The starting design was a nanobody, a single antibody domain, modelled against a cupin domain-containing protein from Myxococcia.

Target sequence: MADGGSDKPGESRGALGPIATKVLYEDERVRIWDQLIEPGETTGPHHHALPYALVTVEGAPLDVIPVEGFPMMHGSETLSVDLPDRTASVLEAGSYEDARNTGDRPYRAILVEFKQAAQADA

Starting nanobody: QVQLVESGGGLVQAGDSLTLSCAASGRTSIINNMGWFRQHPGKEREFVASIKLVFNIKYYADSVKGRFTISRDDVKNMVYLQMNSLKPEDTAVYYCAAGTSPIGWVLESKFDYWGQGTQVTVSS

Folding the sequences together gives this model.
Amino acid sequence: MADGGSDKPGESRGALGPIATKVLYEDERVRIWDQLIEPGETTGPHHHALPYALVTVEGAPLDVIPVEGFPMMHGSETLSVDLPDRTASVLEAGSYEDARNTGDRPYRAILVEFKQAAQADA
Amino acid sequence: QVQLVESGGGLVQAGDSLTLSCAASGRTSIINNMGWFRQHPGKEREFVASIKLVFNIKYYADSVKGRFTISRDDVKNMVYLQMNSLKPEDTAVYYCAAGTSPIGWVLESKFDYWGQGTQVTVSS
């Protein structure tokens, strides 16, 4: 292992970052994110610990990329997604993934993480 | 119930194109996703492409990205797979599949209805 000197081995491999770009709003029920991915750029490796809604504002083709050493809920191989403008999806928690904009225009989305399962059965 | 019937398979040469069709019938109003899986000889079935019907969000396995295109005709309840630049490794039985869940659209376990399959053979 080449970790650059006298530091102990076991260096973190691709520390996980945030799921999107900037938190716009947060309370005990939800966390709402702005997401911008420029052409050719990635979100960076991240973990969706909460179920969430994905609302595309300006769509793009994305590659959803597995994070080495962690499971991706959508399979074990890179998945290409063609996201049109103004779409919405609800996605399950659990995935470890990266995402790259493979198109030629910026990708913009709003993500809404749901912090609470339904507590009352009505 | 939903029934799915594939058509359009056949024997082609490497580099050729082929279009697969999937006709859905029955209670098609409950379908949220349609897609294509394929099974190579002796292998488990693998994801190829899918489409969420409400917004036409399209998903592709990395191995077919840029060569295959999924599309639909909701008037005819048809989903198509346009396969371009075919390679011998695309040889497989191709299955149309449909799911009722709005979530989880590439995993085989999220598709509830399946066609009988159509053979695609790509010779070198």

Residues are numbered sequentially along each chain, without an antibody numbering scheme. Every structure and every verdict on binding here came from computation, and none from experiment.

The nanobody lay along the edge of a target strand. Its Lys58 and Tyr60 made backbone hydrogen bonds to the target's Asp82 and Ser80, as neighboring strands do in a sheet. In the binding loop CDR2, Phe55, Ile57 and Tyr59 covered the target's Leu79, Val81, Leu83, Thr87 and Ala88, while Lys52 hydrogen-bonded to the target's Ser89. Framework Phe47 also met Leu79, and framework Lys65 formed a salt bridge with the target's Asp63. From CDR3, Ile103, Trp105, Val106 and Leu107 rested against the target's His74, Leu79, Leu91 and Glu92, and Lys110 paired with Glu92.

Each step mutated the parent sequence, meaning the best design up to that point. All mutations were in the nanobody.

## Step 1: G104S and K110Y

These CDR3 mutations were expected to enhance affinity, and the variant became the parent sequence. Tyr110 replaced the lysine's salt bridge to the target's Glu92 with a hydrogen bond and side-chain packing, and the nanobody's Leu107 gained contact with the target's Met73. Position 104 made no stable contact before or after. A tyrosine ring can bury surface while its hydroxyl bonds to a carboxylate, which may have helped, though neither mutation was tested alone.

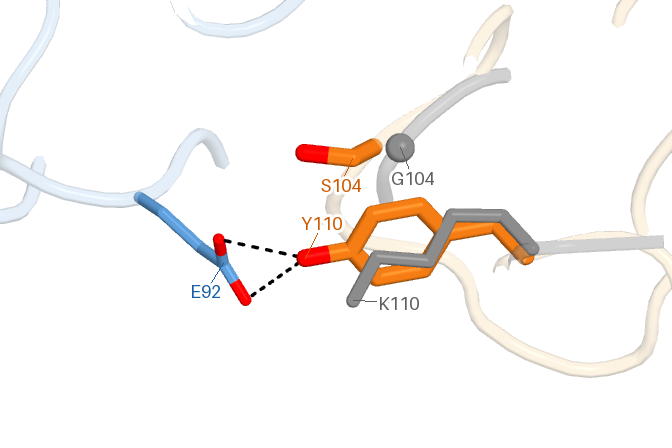
K110Y and G104S are shown with the target's Glu92, with old side chains in gray, new ones in orange and target residues in blue. Dashes in these pictures mark polar contacts in a single prediction; a bond that most other predictions lack is treated as absent in the text.

## Step 2: N56G, Y59K and Y110H

With these mutations, the modelled interface deteriorated sharply, and the nanobody could not be placed reliably. In the parent, Asn56 had only grazed the target's Asp82 and Pro84, Tyr59 had covered its Leu79 and Val81, and Tyr110 had engaged its Glu92. A charged lysine is a plausible mismatch for that greasy leucine and valine patch.

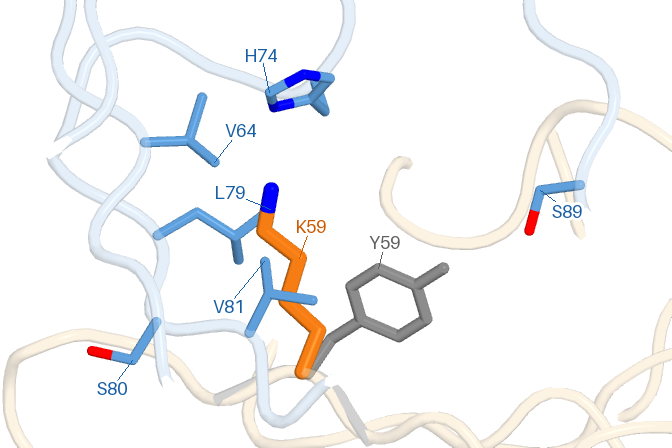
Y59K is laid onto the parent's pose, near the target's Leu79, Ser80 and Val81.

## Step 3: I57T and Y59L

This CDR2 pair was expected to reduce affinity greatly, and gave no trustworthy pose. Ile57 had lain against the target's Leu83 and Thr87, next to the patch under Tyr59. Threonine is smaller and more polar than isoleucine, and leucine lacks tyrosine's broad ring, so together they may have thinned the nonpolar cover along the strand.

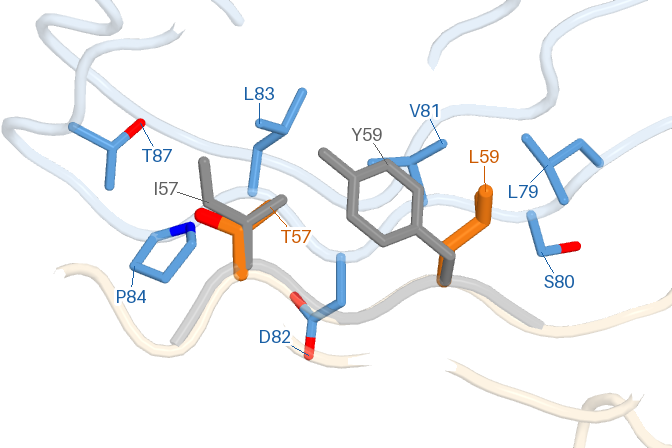
I57T and Y59L are laid onto the parent's pose, beside the target's Leu79, Val81, Leu83 and Thr87.

## Step 4: K52L and V106S

A steep deterioration of the modelled interface followed these mutations, leaving the binding position uncertain. By now Lys52 in CDR2 only brushed the target's Ser89 and Val90, whereas Val106 in CDR3 sat against its His74 and Leu79. Putting a small polar serine into that nonpolar contact was the more obvious suspect, but the two effects were not separated.

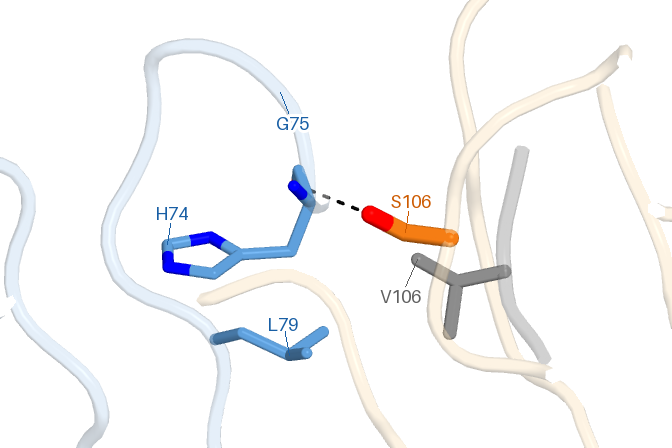
V106S is shown with the target's His74, Gly75 and Leu79.

## Step 5: F55Y, I57F and Y59T

Predicted affinity fell heavily with these CDR2 mutations, and no dependable pose emerged. All three original side chains had touched the target, including Phe55 at its Thr87 and Ala88. A rigid ring at 57 might have crowded the target's Leu83, while a short threonine at 59 might have left its Leu79 and Val81 uncovered.

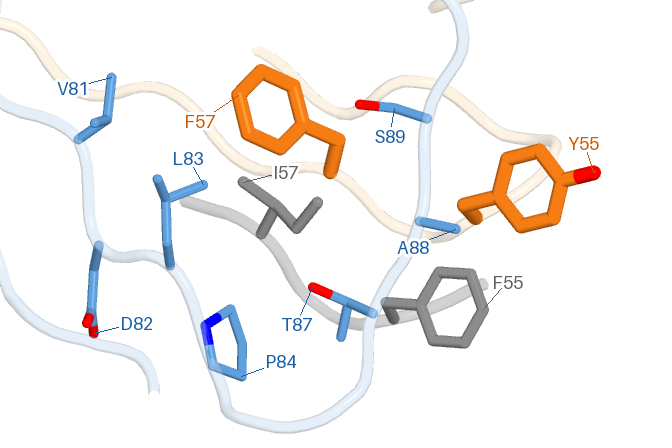
I57F and F55Y are shown near the target's Leu83, Thr87 and Ala88.

## Step 6: Y59N and Y110E

The modelled interface deteriorated severely with this pair, and the nanobody had no well-defined placement. Asparagine offers little nonpolar surface for the target's Leu79 and Val81. Glutamate at 110 could also have been repelled by the target's Glu92, where tyrosine had made a hydrogen bond.

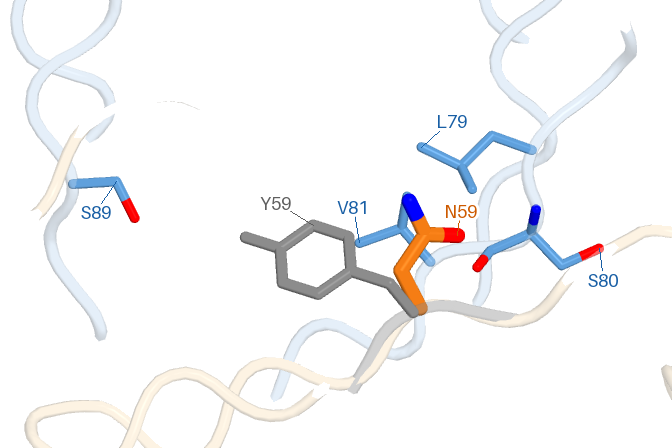
Y59N is laid onto the parent's pose, with the target's Leu79, Ser80, Val81 and Ser89.

## Step 7: F55L and V106Q

These mutations were expected to reduce affinity substantially, and the pose could not be trusted. Leucine replaced the ring on the target's Thr87 and Ala88, and a long polar glutamine replaced the compact valine on its His74 and Leu79. As in step 4, a polar residue at 106 accompanied a large loss, suggesting that this site preferred a nonpolar partner.

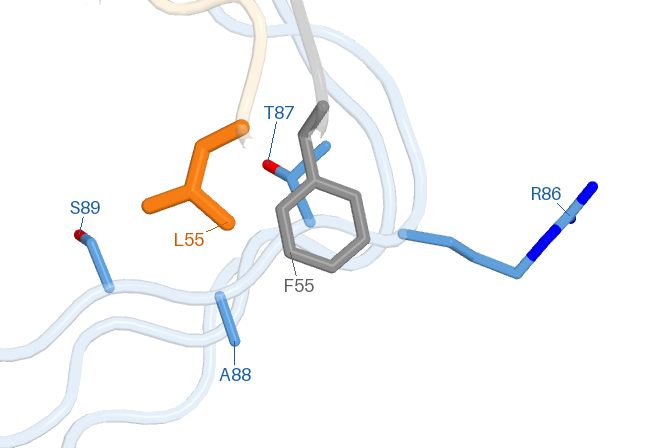
F55L is shown beside the target's Arg86, Thr87, Ala88 and Ser89.

## Step 8: F55Y, N56Q and Y110L

Here the modelled interface deteriorated. Tyr55 kept contact with the target's Thr87 but not Ala88, and Gln56 merely skimmed its Pro84. Leu110, which has no side-chain group for hydrogen bonding, lost the hold on the target's Glu92. Either lost contact could have contributed.

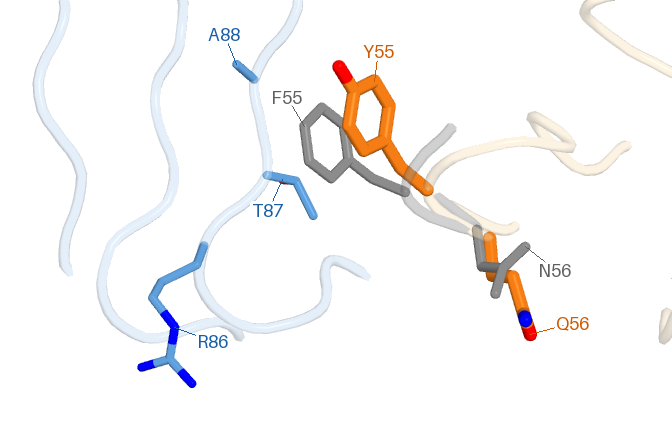
F55Y and N56Q are shown with the target's Arg86, Thr87 and Ala88.

## Step 9: K58R, Y59L and L107F

This combination was expected to reduce affinity. Arg58 kept the backbone bond to the target's Asp82 and added a salt bridge to it. Leu59 still met the target's Leu79 and Val81, while Phe107 kept its Met73 but traded His74 for Gly75. The contacts did not clearly explain the decline, but an extra salt bridge was evidently no guarantee of a better model.

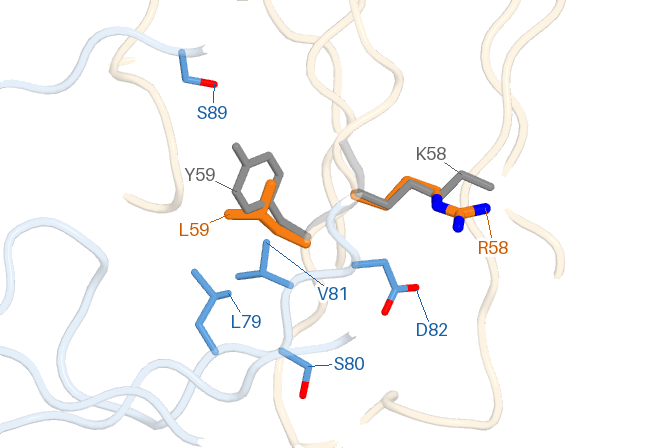
Y59L and K58R are shown near the target's Leu79, Val81 and Asp82.

## Step 10: F55L and I103F

A large drop in predicted affinity came with these mutations. Leu55 made only glancing contacts around the target's Thr87 and Ala88, where phenylalanine had sat firmly. In CDR3, Phe103 kept the target's Glu92 but shifted from Leu91 to Val90. Both replacements were hydrophobic, so shape probably mattered more than polarity.

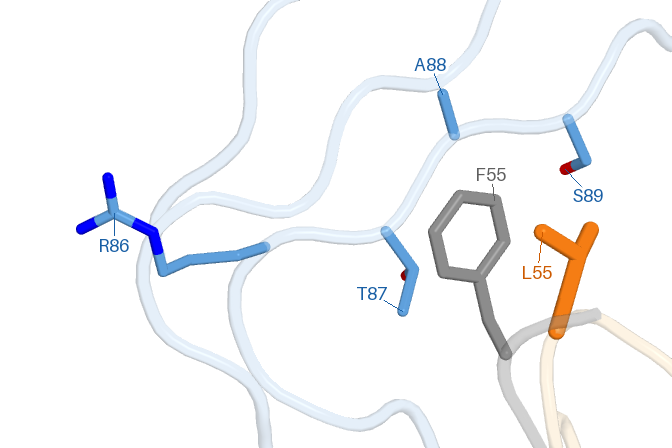
F55L is shown with the target's Arg86, Thr87, Ala88 and Ser89.

## Step 11: F55Y and L107A

The modelled interface deteriorated with this pair. Tyr55 preserved the contacts with the target's Thr87 and Ala88, but Ala107 no longer reached its Met73 and His74. Shortening leucine to a methyl group was therefore the likelier cause.

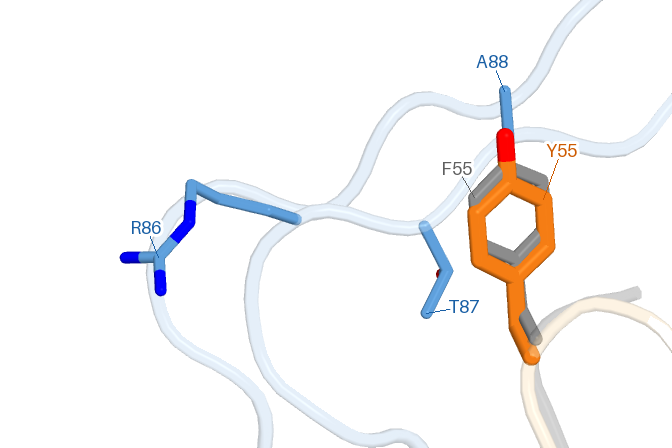
F55Y is shown beside the target's Arg86, Thr87 and Ala88.

## Step 12: N33E and F55V

With these mutations, the modelled interface improved, and both passed into the parent sequence. Position 33, in CDR1, had no stable target contact in either form. Val55 kept the target's Thr87 and gave up Ala88, while the nanobody's Trp105 gained contact with the target's Glu92. A ring at 55 was thus dispensable, although the contacts did not establish why this pair fared better than the variants carrying leucine.

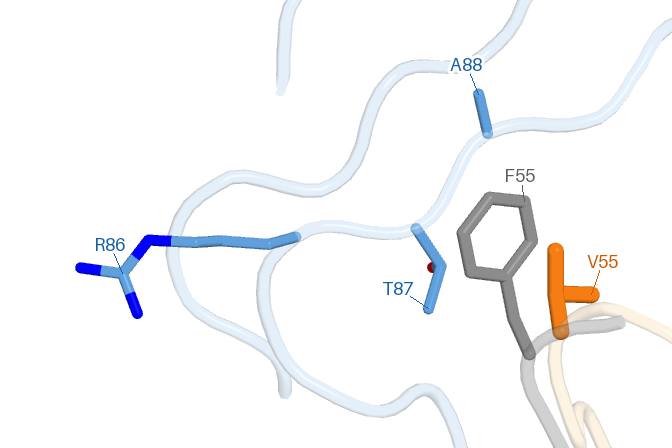
F55V is shown with the target's Arg86, Thr87 and Ala88.

## Step 13: K58M and V106T

This pair was expected to reduce affinity drastically. Met58 retained the bond to the target's Asp82, as a backbone interaction can despite a new side chain, and the nanobody's Lys65 gained a hydrogen bond to the target's Ser80. Thr106, however, left the target's His74 and Leu79 and only brushed Met73. Threonine is nearly valine's shape, so its hydroxyl may have been the problem, consistent with the serine and glutamine variants.

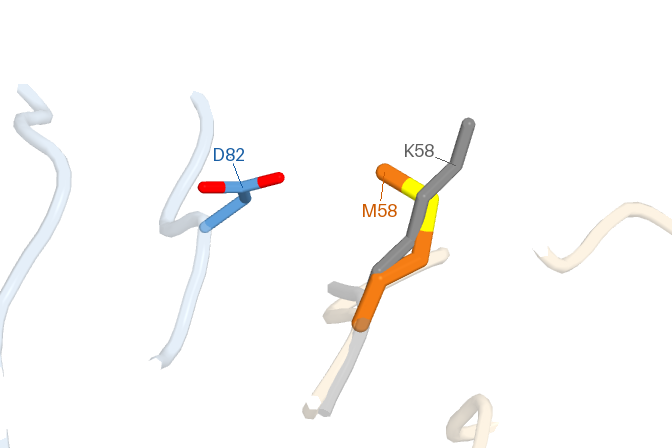
K58M is shown next to the target's Asp82.

## Step 14: Y59K, S104Q and L107F

The modelled interface deteriorated greatly under these mutations, with no credible pose. Ser104 had only lightly touched the target's Val90 and Leu91. The other two mutations altered established contacts, Tyr59 with the target's Leu79 and Val81, and Leu107 with its Met73 and His74. Charge at 59 again seemed a likely liability.

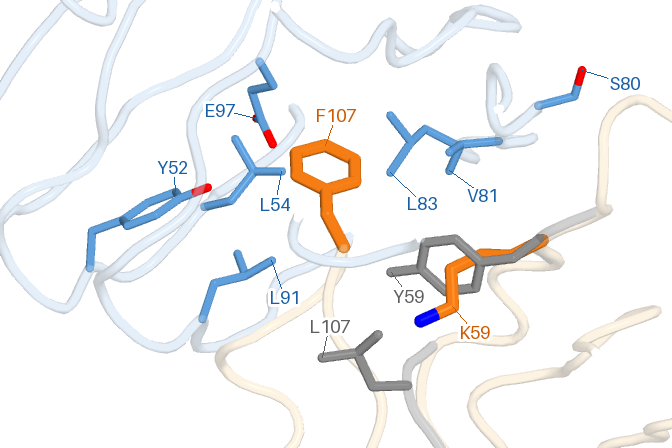
L107F and Y59K are laid onto the parent's pose, with target residues including Ser80, Val81, Leu83 and Leu91.

## Step 15: N32Y, V54R and N56G

These mutations were expected to enhance affinity and were carried forward into the parent sequence. Neither position 32 in CDR1 nor 54 in CDR2 held a stable contact before or after, and Gly56 grazed the target's Asp82 and Pro84 as asparagine had. The contacts offered no explanation, though an effect on loop shape was possible. N56G had also appeared in step 2, a reminder that a poor combination can contain a tolerable mutation.

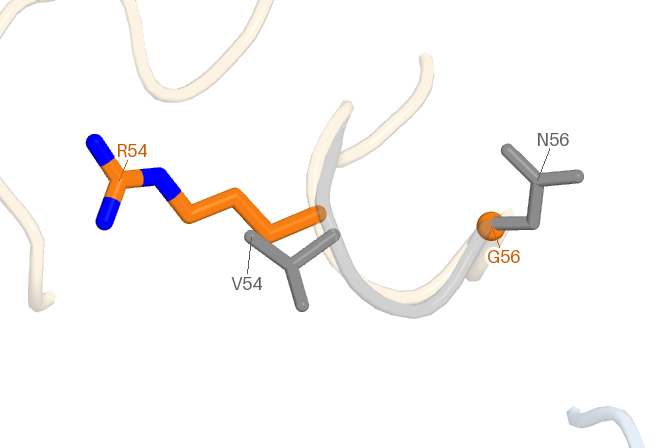
N56G and V54R are shown, with no target residue close enough to be drawn.

## Step 16: I57F, K58L and Y59N

Predicted affinity dropped steeply with these adjacent mutations, and the nanobody's position became uncertain. They rewrote the segment that had bonded to the backbone of the target's Asp82 and covered its Leu79, Val81, Leu83 and Thr87. Changing the side chains on both sides of that bond may have undermined the strand pairing.

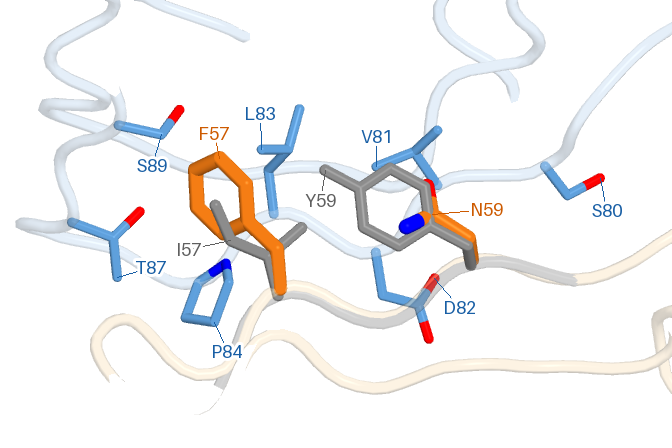
I57F and Y59N are laid onto the parent's pose, near the target's Val81, Asp82, Leu83 and Thr87.

## The resulting design

The best design came from step 15 and carried N32Y, N33E, V54R, F55V, N56G, G104S and K110Y. Its modelled interface was much improved over the start, though predicted with only moderate confidence.

Final nanobody: QVQLVESGGGLVQAGDSLTLSCAASGRTSIIYEMGWFRQHPGKEREFVASIKLRVGIKYYADSVKGRFTISRDDVKNMVYLQMNSLKPEDTAVYYCAAGTSPISWVLESYFDYWGQGTQVTVSS

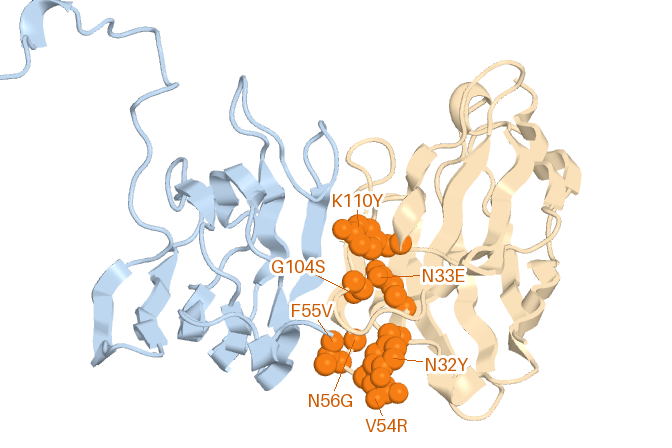
The final complex is shown with the target in pale blue, the nanobody in pale orange and side chains that differ from the start as orange spheres.

The predictions favored a binder that paired its backbone with the target's Ser80 and Asp82, through Tyr60 and Lys58, and covered the neighboring nonpolar surface. That meant keeping the nanobody's Ile57 on the target's Leu83 and Thr87, and the aromatic Tyr59 on its Leu79 and Val81. Every variant altered at 57 or 59 fared worse, though always alongside other mutations. A compact valine sufficed at 55. Framework Phe47 on the target's Leu79 and Lys65 opposite its Asp63 persisted but were never varied.

In CDR3, the models favored hydrophobic side chains: Ile103 on the target's Val90 and Glu92, Trp105 on its Met73, His74 and Leu91, Val106 on its His74 and Leu79, and Leu107 on its Met73 and His74. Tyrosine was retained at 110, although its Glu92 contact was not part of the final interface.

The predictions argued against polar residues at 106, charged or small polar residues at 59, leucine at 55, and either shrinking or enlarging Leu107. The gains came from combinations that left the central contacts intact and changed the positions around them.